The target is a DUF3368 domain-containing protein from Archaea.

Target sequence: MQVLPDSSTIISLAKTGSLHLLKKTFAEVWITEEVEREVTFWNFSEVKEVKRSIGKWIKTLKVKTMNYREFDGLGPGEKSILSYGKGKNGVLLILDEIEARAVAESERISYTGTIGLIVFAHETRKVSKEEAIDIIKKLARSDFRMTVELYDWALERLK

Starting nanobody (VHH), with residues numbered sequentially along the chain: EVQLVESGGGLVQAGGSLRLSCAASGRNLGLYLIGWFRQAPGKERTFVARIRLSNGRTYYADSVKGRFTISRDNAKNTVYLQMNSLKPEDTAIYYCAAINEFLIVNRYEYWGQGTQVTVSS

In silico complex, binder last:
């Protein structure tokens, strides 16, 4: 399964020291050139790990971003991964932004969110229960948007 | 962990209306998409409509746009499918299904038992 995380997923995992979750969970981790530009734009220390991983276990795709009307209002990174995923099997997008998720849903592109990624990693035995819970708790203490309901659900799911 | 119970199916003449209900129970229902699917005899189950319980956003299959309306009553944990201008081709077993929107969303996890809708000409 080929996974294409959005920029916010990569940054959130990097800021919590959890970027390797992607490497542990998926055989193929790809980003579009647009996502690469977005994640490397910032000069935070956490971005250094992302930059070191690009060209090693994170591969970059050239994608012709399509200007579908359904994509109006989305960022360039989101448009690029949605353009790639449209009409393809074996692709999983990681999207947390509500409008981008709605487009993936309407186009029947497989997608999950950052919390769903962590749950999937544990349920497929790529990370331990303790590791998954630790990442979720770190995200909850970060600027990652997570409701109490989502936090509670994730902890219950991981029991 | 989530349980879904459909009701409201029945026999109706073409051009008529029918309202289906999906009563949901479980924890953290606000994290879920609730959808309606239908299966005609000998056919695969197909998507009809869905609603995000957190904000009420809806999505419809092209075949039902303008005729069907999905809605929610959060106080009762119930999702409704109002079906207007019914046609014989709408005849099917209608299923309610749920998925946590933060999982891999093309795989609904919880399914009701189904309710029969029959549209006579």
């Amino acid at each position: 399964m080929q996974v294409l995380p959005d920029s916010s997923t990569i940054i959130s995992l990097a800021k919590t020291g959890s970027l390797h979750l992607l490497k542990k969970t998926f055989a193929e981790v790809w980003i579009t050139e647009e996502v690469e530009r977005e994640v490397t734009f910032w000069n935070f220390s956490e971005v250094k790990e992302v930059k070191r991983s690009i060209g090693k276990w994170i591969k970059t795709l050239k994608v012709k971003t399509m200007n579908y009307r359904e994509f109006d209002g989305l960022g360039p990174g989101e448009k690029s991964i949605l353009s790639y995923g449209k009409g393809k099997n074996g692709v999983l997008l990681i999207l947390d932004e509500i409008e981008a998720r709605a487009v993936a849903e309407s186009e029947r592109i497989s997608y999950t969110g950052t919390i769903g990624l962590i749950v999937f990693a544990h349920e497929t035995r790529k990370v331990s229960k303790e590791e998954a819970i630790d990442i979720i708790k770190k995200l909850a203490r970060s600027d990652f948007r997570m409701t109490v309901e989502l936090y509670d659900w994730a902890l219950e799911r991981l029991k | 962990e989530v349980q879904l119970v459909e009701s409201g199916g029945g026999l109706v003449q073409a051009g008529g209306s029918l309202r289906l209900s999906c009563a949901a129970s479980g924890r953290n229902l606000g994290l879920y998409l609730i959808g309606w699917f239908r299966q005609a005899p000998g056919k695969e189950r197909t998507f009809v409509a869905r609603i995000r319980l957190s904000n009420g956003r809806t999505y419809y299959a092209d075949s039902v746009k303008g005729r069907f309306t999905i809605s929610r009553d959060n106080a009762k944990n119930t999702v409704y499918l109002q079906m207007n201008s019914l046609k014989p081709e709408d005849t099917a077993i209608y299923y309610c299904a749920a998925i946590n929107e933060f999982l891999i969303v093309n795989r609904y996890e919880y399914w009701g038992q189904g309710t029969q809708v029959t549209v006579s000409s």

All structures and binding outcomes here come from computer modelling, and none has been measured.

The first variant has lysine in place of Glu101, glutamate in place of Leu103 and valine in place of Tyr110, all in the binder's CDR3. Predicted affinity falls sharply against the reference (the best design so far, here the starting nanobody), and no reliable binding mode emerges. In the reference, Leu103 rests against the target's Val119 and Trp153, a nonpolar setting for a carboxylate. The backbone of Glu101 hydrogen-bonds to the target's Arg101, which might repel a lysine, while Tyr110 only grazes the target's Arg157. The loss cannot be assigned to any one edit.

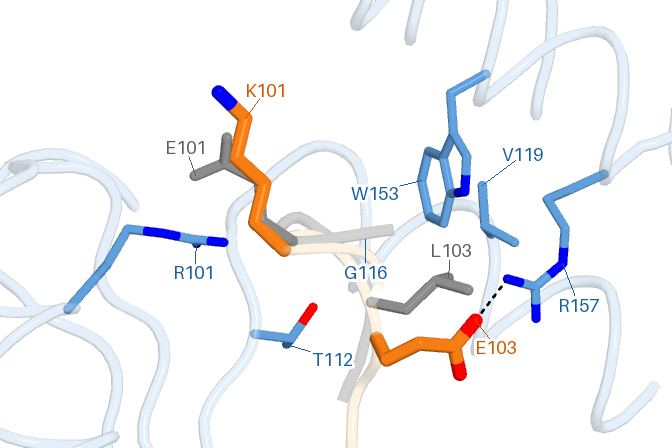
Glutamate in place of Leu103 and lysine in place of Glu101 near the target's Arg101, Val119 and Trp153, with old side chains gray, new ones orange and target residues blue. Throughout, dashed lines are the polar contacts of just the one model drawn; the text goes by what most predictions agree on, which may be fewer bonds.

Phenylalanine in place of Tyr59, in CDR2, is predicted to be harmless. The ring still lies against the target's Ser106 but gives up a hydrogen bond to that residue's backbone, so the hydroxyl seems dispensable. With nothing gained, the reference stands.

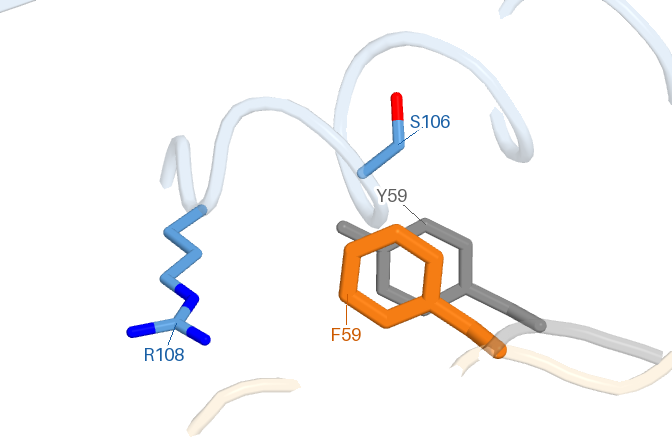
Phenylalanine in place of Tyr59, with the target's Ser106 and Arg108.

With aspartate in place of Leu103, predicted affinity falls steeply and the model cannot place the binder with confidence. This time the position is tested alone. A short, charged side chain probably cannot cover the target's Val119 and Trp153 as leucine does, and it is costly to strip of water. The edit is dropped.

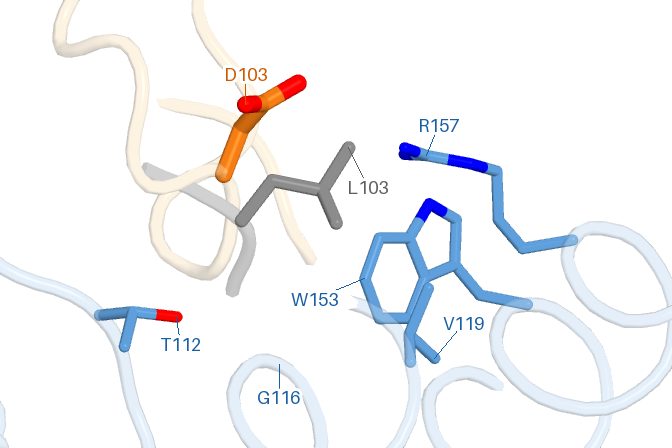
Aspartate in place of Leu103, with the target's Thr112, Val119 and Trp153.

The next variant puts phenylalanine in place of each of Tyr59, Leu103 and Val105, and predicted affinity rises. Phe103 loses a backbone hydrogen bond to the target's Thr112 but spreads beyond Val119 and Trp153 to Gly116, Phe120 and Arg157. The binder's Phe105 keeps the backbone pairing with the target's Tyr111, Phe59 stays against Ser106, and the binder's Ile104 leaves Leu92. Since the edit at 59 is neutral alone, the gain probably comes from CDR3, though this variant cannot divide it between 103 and 105. All three edits enter the reference.

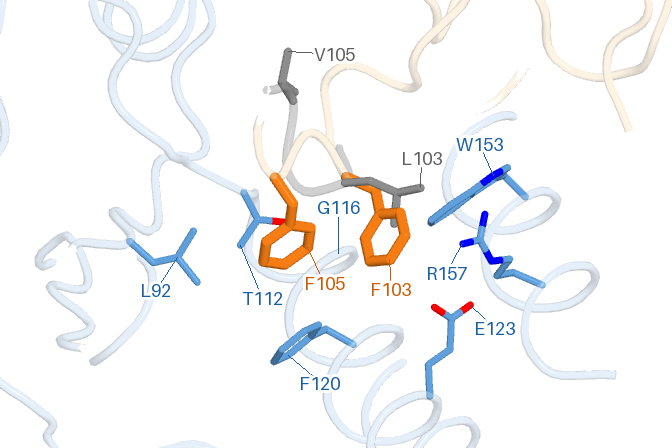
Phenylalanine in place of Leu103 and Val105, with the target's Gly116, Phe120, Trp153 and Arg157.

Tyrosine in place of Arg57 in CDR2, together with isoleucine in place of Phe103 and valine in place of Ile104, is predicted to be harmful. Tyr57 keeps contact with the target's Ala102 but loses the salt bridge to Glu99. Ile103 retains only Trp153 from the broad patch that phenylalanine covers, while Val104 reaches the target's Leu92 and Phe120. The shrunken contact at 103 is a plausible cause, but it is not isolated. None of the edits is kept.

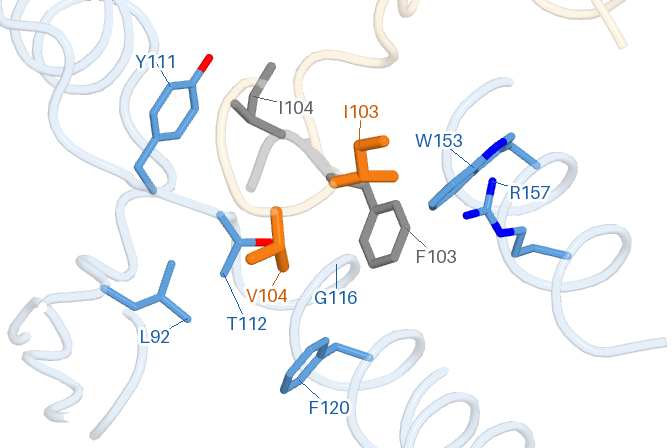
Isoleucine in place of Phe103 and valine in place of Ile104, with the target's Leu92, Phe120 and Trp153.

Predicted affinity falls with leucine in place of the binder's Phe105. Both residues make the same backbone hydrogen bond with the target's Tyr111, so the contacts do not explain the difference. Phenylalanine stays.

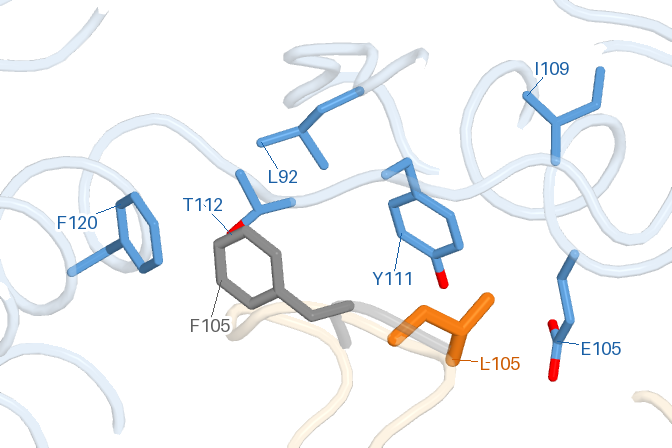
Leucine in place of Phe105, with the target's Glu105, Ile109 and Tyr111.

Isoleucine in place of Arg52, in CDR2, is predicted to be very harmful, leaving no dependable model of the complex. The arginine lies against the target's Ile98, close to the like charge of Arg101, and in the starting design it forms a salt bridge with the target's Glu105. Its reach and polar tip may matter more than the nearby repulsion, so Arg52 remains.

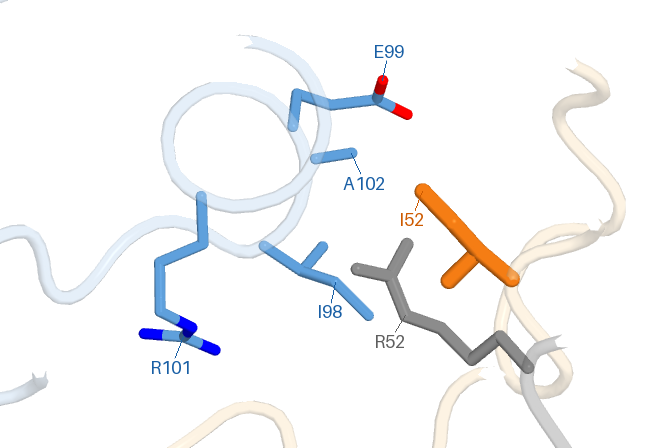
Isoleucine in place of Arg52, with the target's Ile98, Glu99 and Arg101.

With tyrosine in place of the binder's Phe105, predicted affinity holds steady. The pairing with the target's Tyr111 persists, the ring meets Tyr111 and Glu105, and a hydrogen bond forms to the backbone of Glu105. The position appears to accept either ring, but the added contacts bring no net benefit and the reference is unchanged.

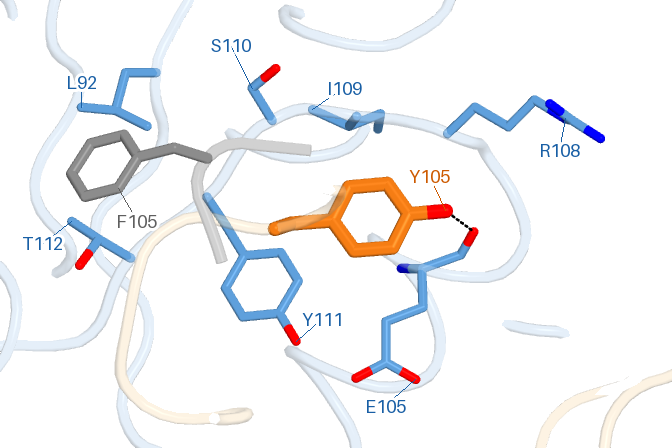
Tyrosine in place of Phe105, with the target's Glu105, Arg108 and Tyr111.

Serine in place of Arg57 is predicted to be helpful. The arginine forms a salt bridge with the target's Glu99 and touches Ala102, whereas serine makes no lasting contact, so the contacts do not account for the gain. An exposed salt bridge can be worth less than the cost of ordering and desolvating a long side chain, which may be the case here. Ser57 joins the reference.

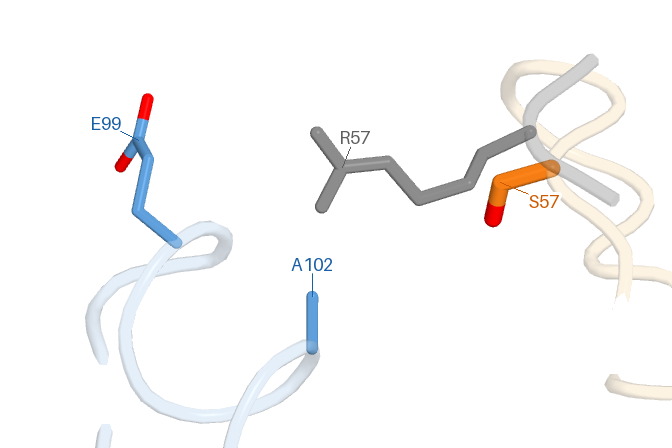
Serine in place of Arg57, with the target's Glu99 and Ala102.

Another variant combines proline in place of Glu101, tyrosine in place of Phe103 and valine in place of Phe105. Predicted affinity falls a long way, and the binder's position becomes uncertain. In the current reference, Glu101 forms a salt bridge with the target's Arg101 and a backbone hydrogen bond with Tyr111. Proline removes the charge and constrains the loop, tyrosine brings a hydroxyl into a largely nonpolar patch, and valine gives up the ring lying against the target's Glu105 and Tyr111. Any of these could contribute, and all are discarded.

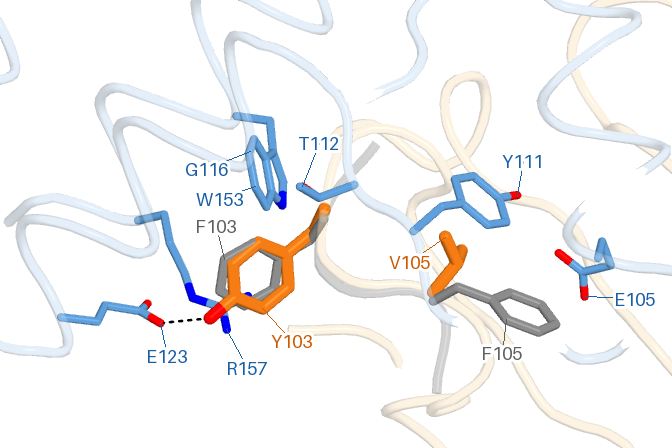
Tyrosine in place of Phe103 and valine in place of Phe105, with the target's Glu105, Tyr111 and Trp153.

Isoleucine in place of Leu33, in CDR1, makes predicted affinity fall. Either side chain only brushes the target's Glu105, but the neighbors shift: the binder's Arg50 gains a salt bridge to Glu105, while its Glu101 moves away from that like charge and loses the backbone bond to Tyr111. The effect may therefore be indirect, with a β-branched residue disturbing how the loops sit. Leucine is retained.

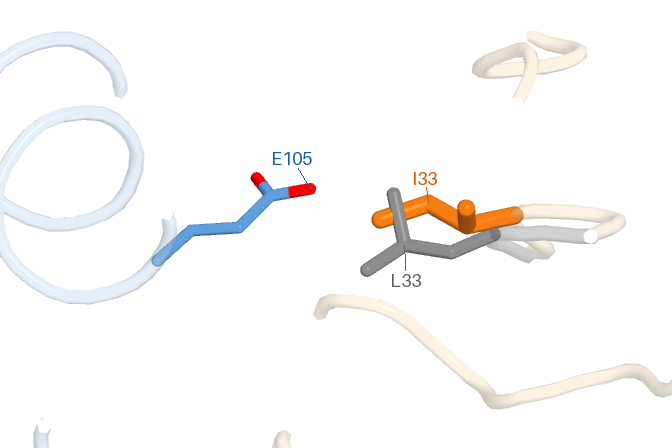
Isoleucine in place of Leu33, with the target's Glu105.

Predicted affinity rises with glutamate in place of Leu31, also in CDR1. Leucine sits against the target's Glu149, Leu150 and Trp153, whereas glutamate only skims Glu149 and Trp153. The binder's Arg27 and Asn28 also lose their bonds to Asp152. In exchange, its Phe102 gains the target's Glu149, and both Phe59 and the framework residue Phe47 reach Arg108. Loosening CDR1 seems to let the binder settle better elsewhere. Glu31 is carried forward.

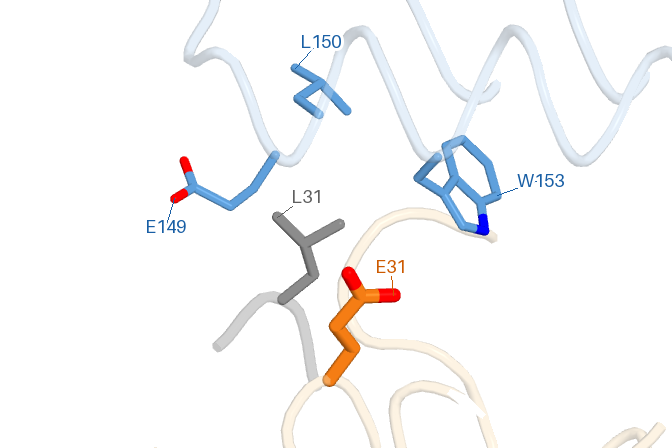
Glutamate in place of Leu31, with the target's Glu149, Leu150 and Trp153.

Aspartate in place of Arg27, lysine in place of Arg52 and valine in place of Ile104 are together predicted to be highly harmful, with no well-defined complex. Asp27 would bring a negative charge near the target's Glu156, which arginine only grazes. Lysine keeps the charge at 52 but may not reproduce the salt bridge to the target's Glu105, and valine shortens the side chain that meets Phe120. These effects cannot be separated, and the reference stands.

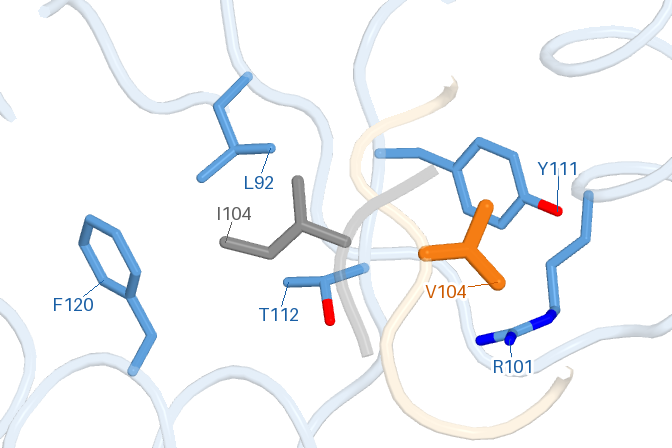
Valine in place of Ile104, with the target's Leu92, Tyr111 and Phe120.

With isoleucine in place of Phe102, in CDR3, predicted affinity falls drastically and the model finds no trustworthy fit. The phenylalanine ring lies against the target's Glu149, Leu150 and Trp153. Isoleucine is also hydrophobic, so the ring's size and flat shape are probably what suit this site. Phe102 stays.

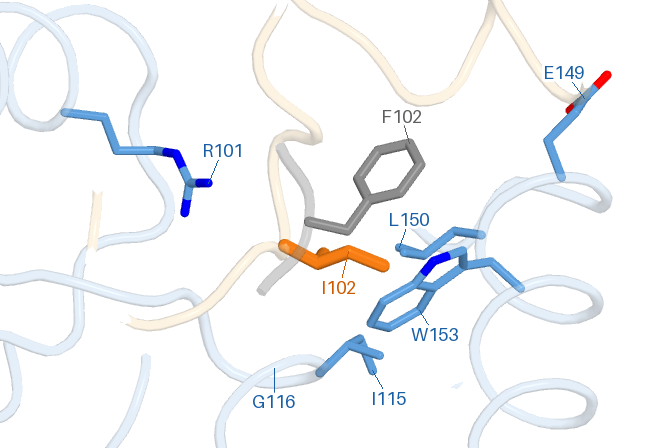
Isoleucine in place of Phe102, with the target's Glu149, Leu150 and Trp153.

Leucine in place of Phe103 restores the starting residue and is predicted to be very harmful. It keeps the backbone hydrogen bond to the target's Thr112, which the reference has regained, and still touches Val119, Phe120 and Trp153. However, it no longer reaches Gly116, Glu123 or Arg157. The binder's Ile104 picks up Leu92 as its Phe105 loses Arg108. This single edit supports the value of the ring's broader coverage, and Phe103 is kept.

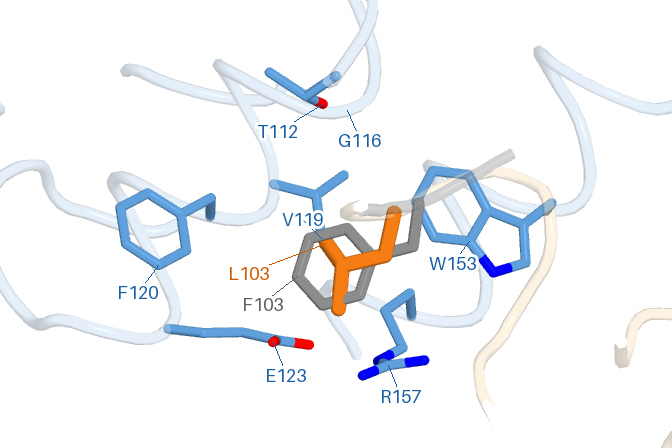
Leucine in place of Phe103, with the target's Gly116, Phe120, Glu123, Trp153 and Arg157.

Predicted affinity falls heavily with glycine in place of Arg107, in CDR3, and the binding mode becomes unclear. The arginine makes only glancing contact with the target's Phe120 and Glu123, too little to explain so large a loss. Glycine may leave the loop too flexible, or the positive charge near Glu123 may matter. The edit is rejected.

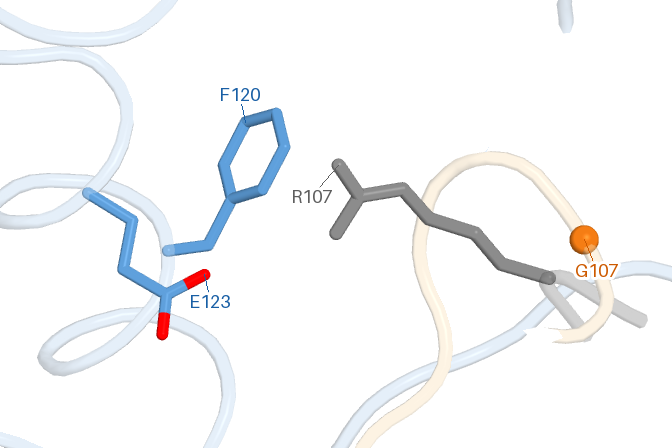
Glycine in place of Arg107, laid onto the earlier design's pose, with the target's Phe120 and Glu123.

Leucine in place of Phe105, tried again on the current reference, is predicted to be strongly harmful. The ring here lies against the target's Glu105, Arg108 and Tyr111, and leucine keeps only Tyr111, along with the backbone pairing. The binder's Asn106 loses its hydrogen bond to the backbone of Arg108, and its Arg50 trades a bond to the backbone of Glu105 for a salt bridge. The ring seems to help seat this side of the interface, and it remains.

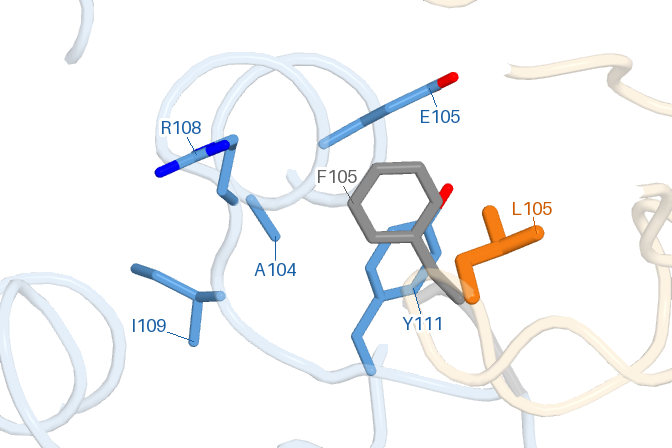
Leucine in place of Phe105, with the target's Glu105, Arg108 and Tyr111.

With arginine in place of Ile104, predicted affinity falls sharply and no credible complex is modelled. Isoleucine rests against the target's Phe120, near Leu92, and a long, charged side chain probably fits this nonpolar spot poorly. The reference is unchanged.

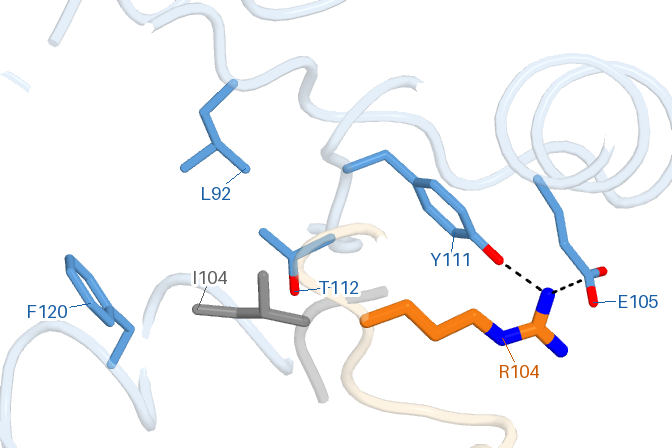
Arginine in place of Ile104, with the target's Leu92, Tyr111 and Phe120.

The best design overall has glutamate in place of Leu31, serine in place of Arg57, and phenylalanine in place of Tyr59, Leu103 and Val105. Its predicted affinity is far above that of the starting nanobody, and its interface is modelled with confidence.

Final sequence: EVQLVESGGGLVQAGGSLRLSCAASGRNLGEYLIGWFRQAPGKERTFVARIRLSNGSTFYADSVKGRFTISRDNAKNTVYLQMNSLKPEDTAIYYCAAINEFFIFNRYEYWGQGTQVTVSS

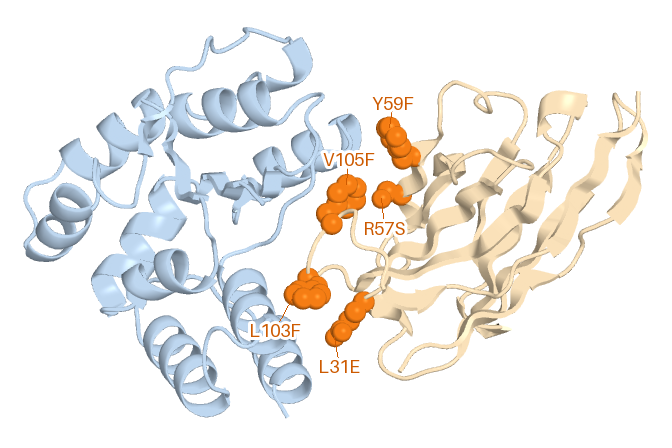
The whole final complex, with the target pale blue, the binder pale orange and the side chains that differ from the start as orange spheres.

Against this target, the predictions favor a hydrophobic, ring-rich stretch of CDR3. Phenylalanine suits binder position 102, against the target's Leu150 and Trp153, and position 103, across the patch from Gly116 and Phe120 to Trp153 and Arg157. Isoleucine at 104 meets the target's Phe120. Position 105 favors an aromatic ring beside the target's Glu105, Arg108 and Tyr111, with its backbone paired to Tyr111.

Around this core, the predictions favor arginine at binder position 52, bridging to the target's Glu105, along with arginine at 107 and leucine at 33. Either phenylalanine or tyrosine serves at 59. Serine at 57 and glutamate at 31 are preferred even though they give up contacts. The edits to avoid are charges at 103 or 104, aliphatic replacements for the rings at 102, 103 and 105, isoleucine at 33 or 52, and glycine at 107.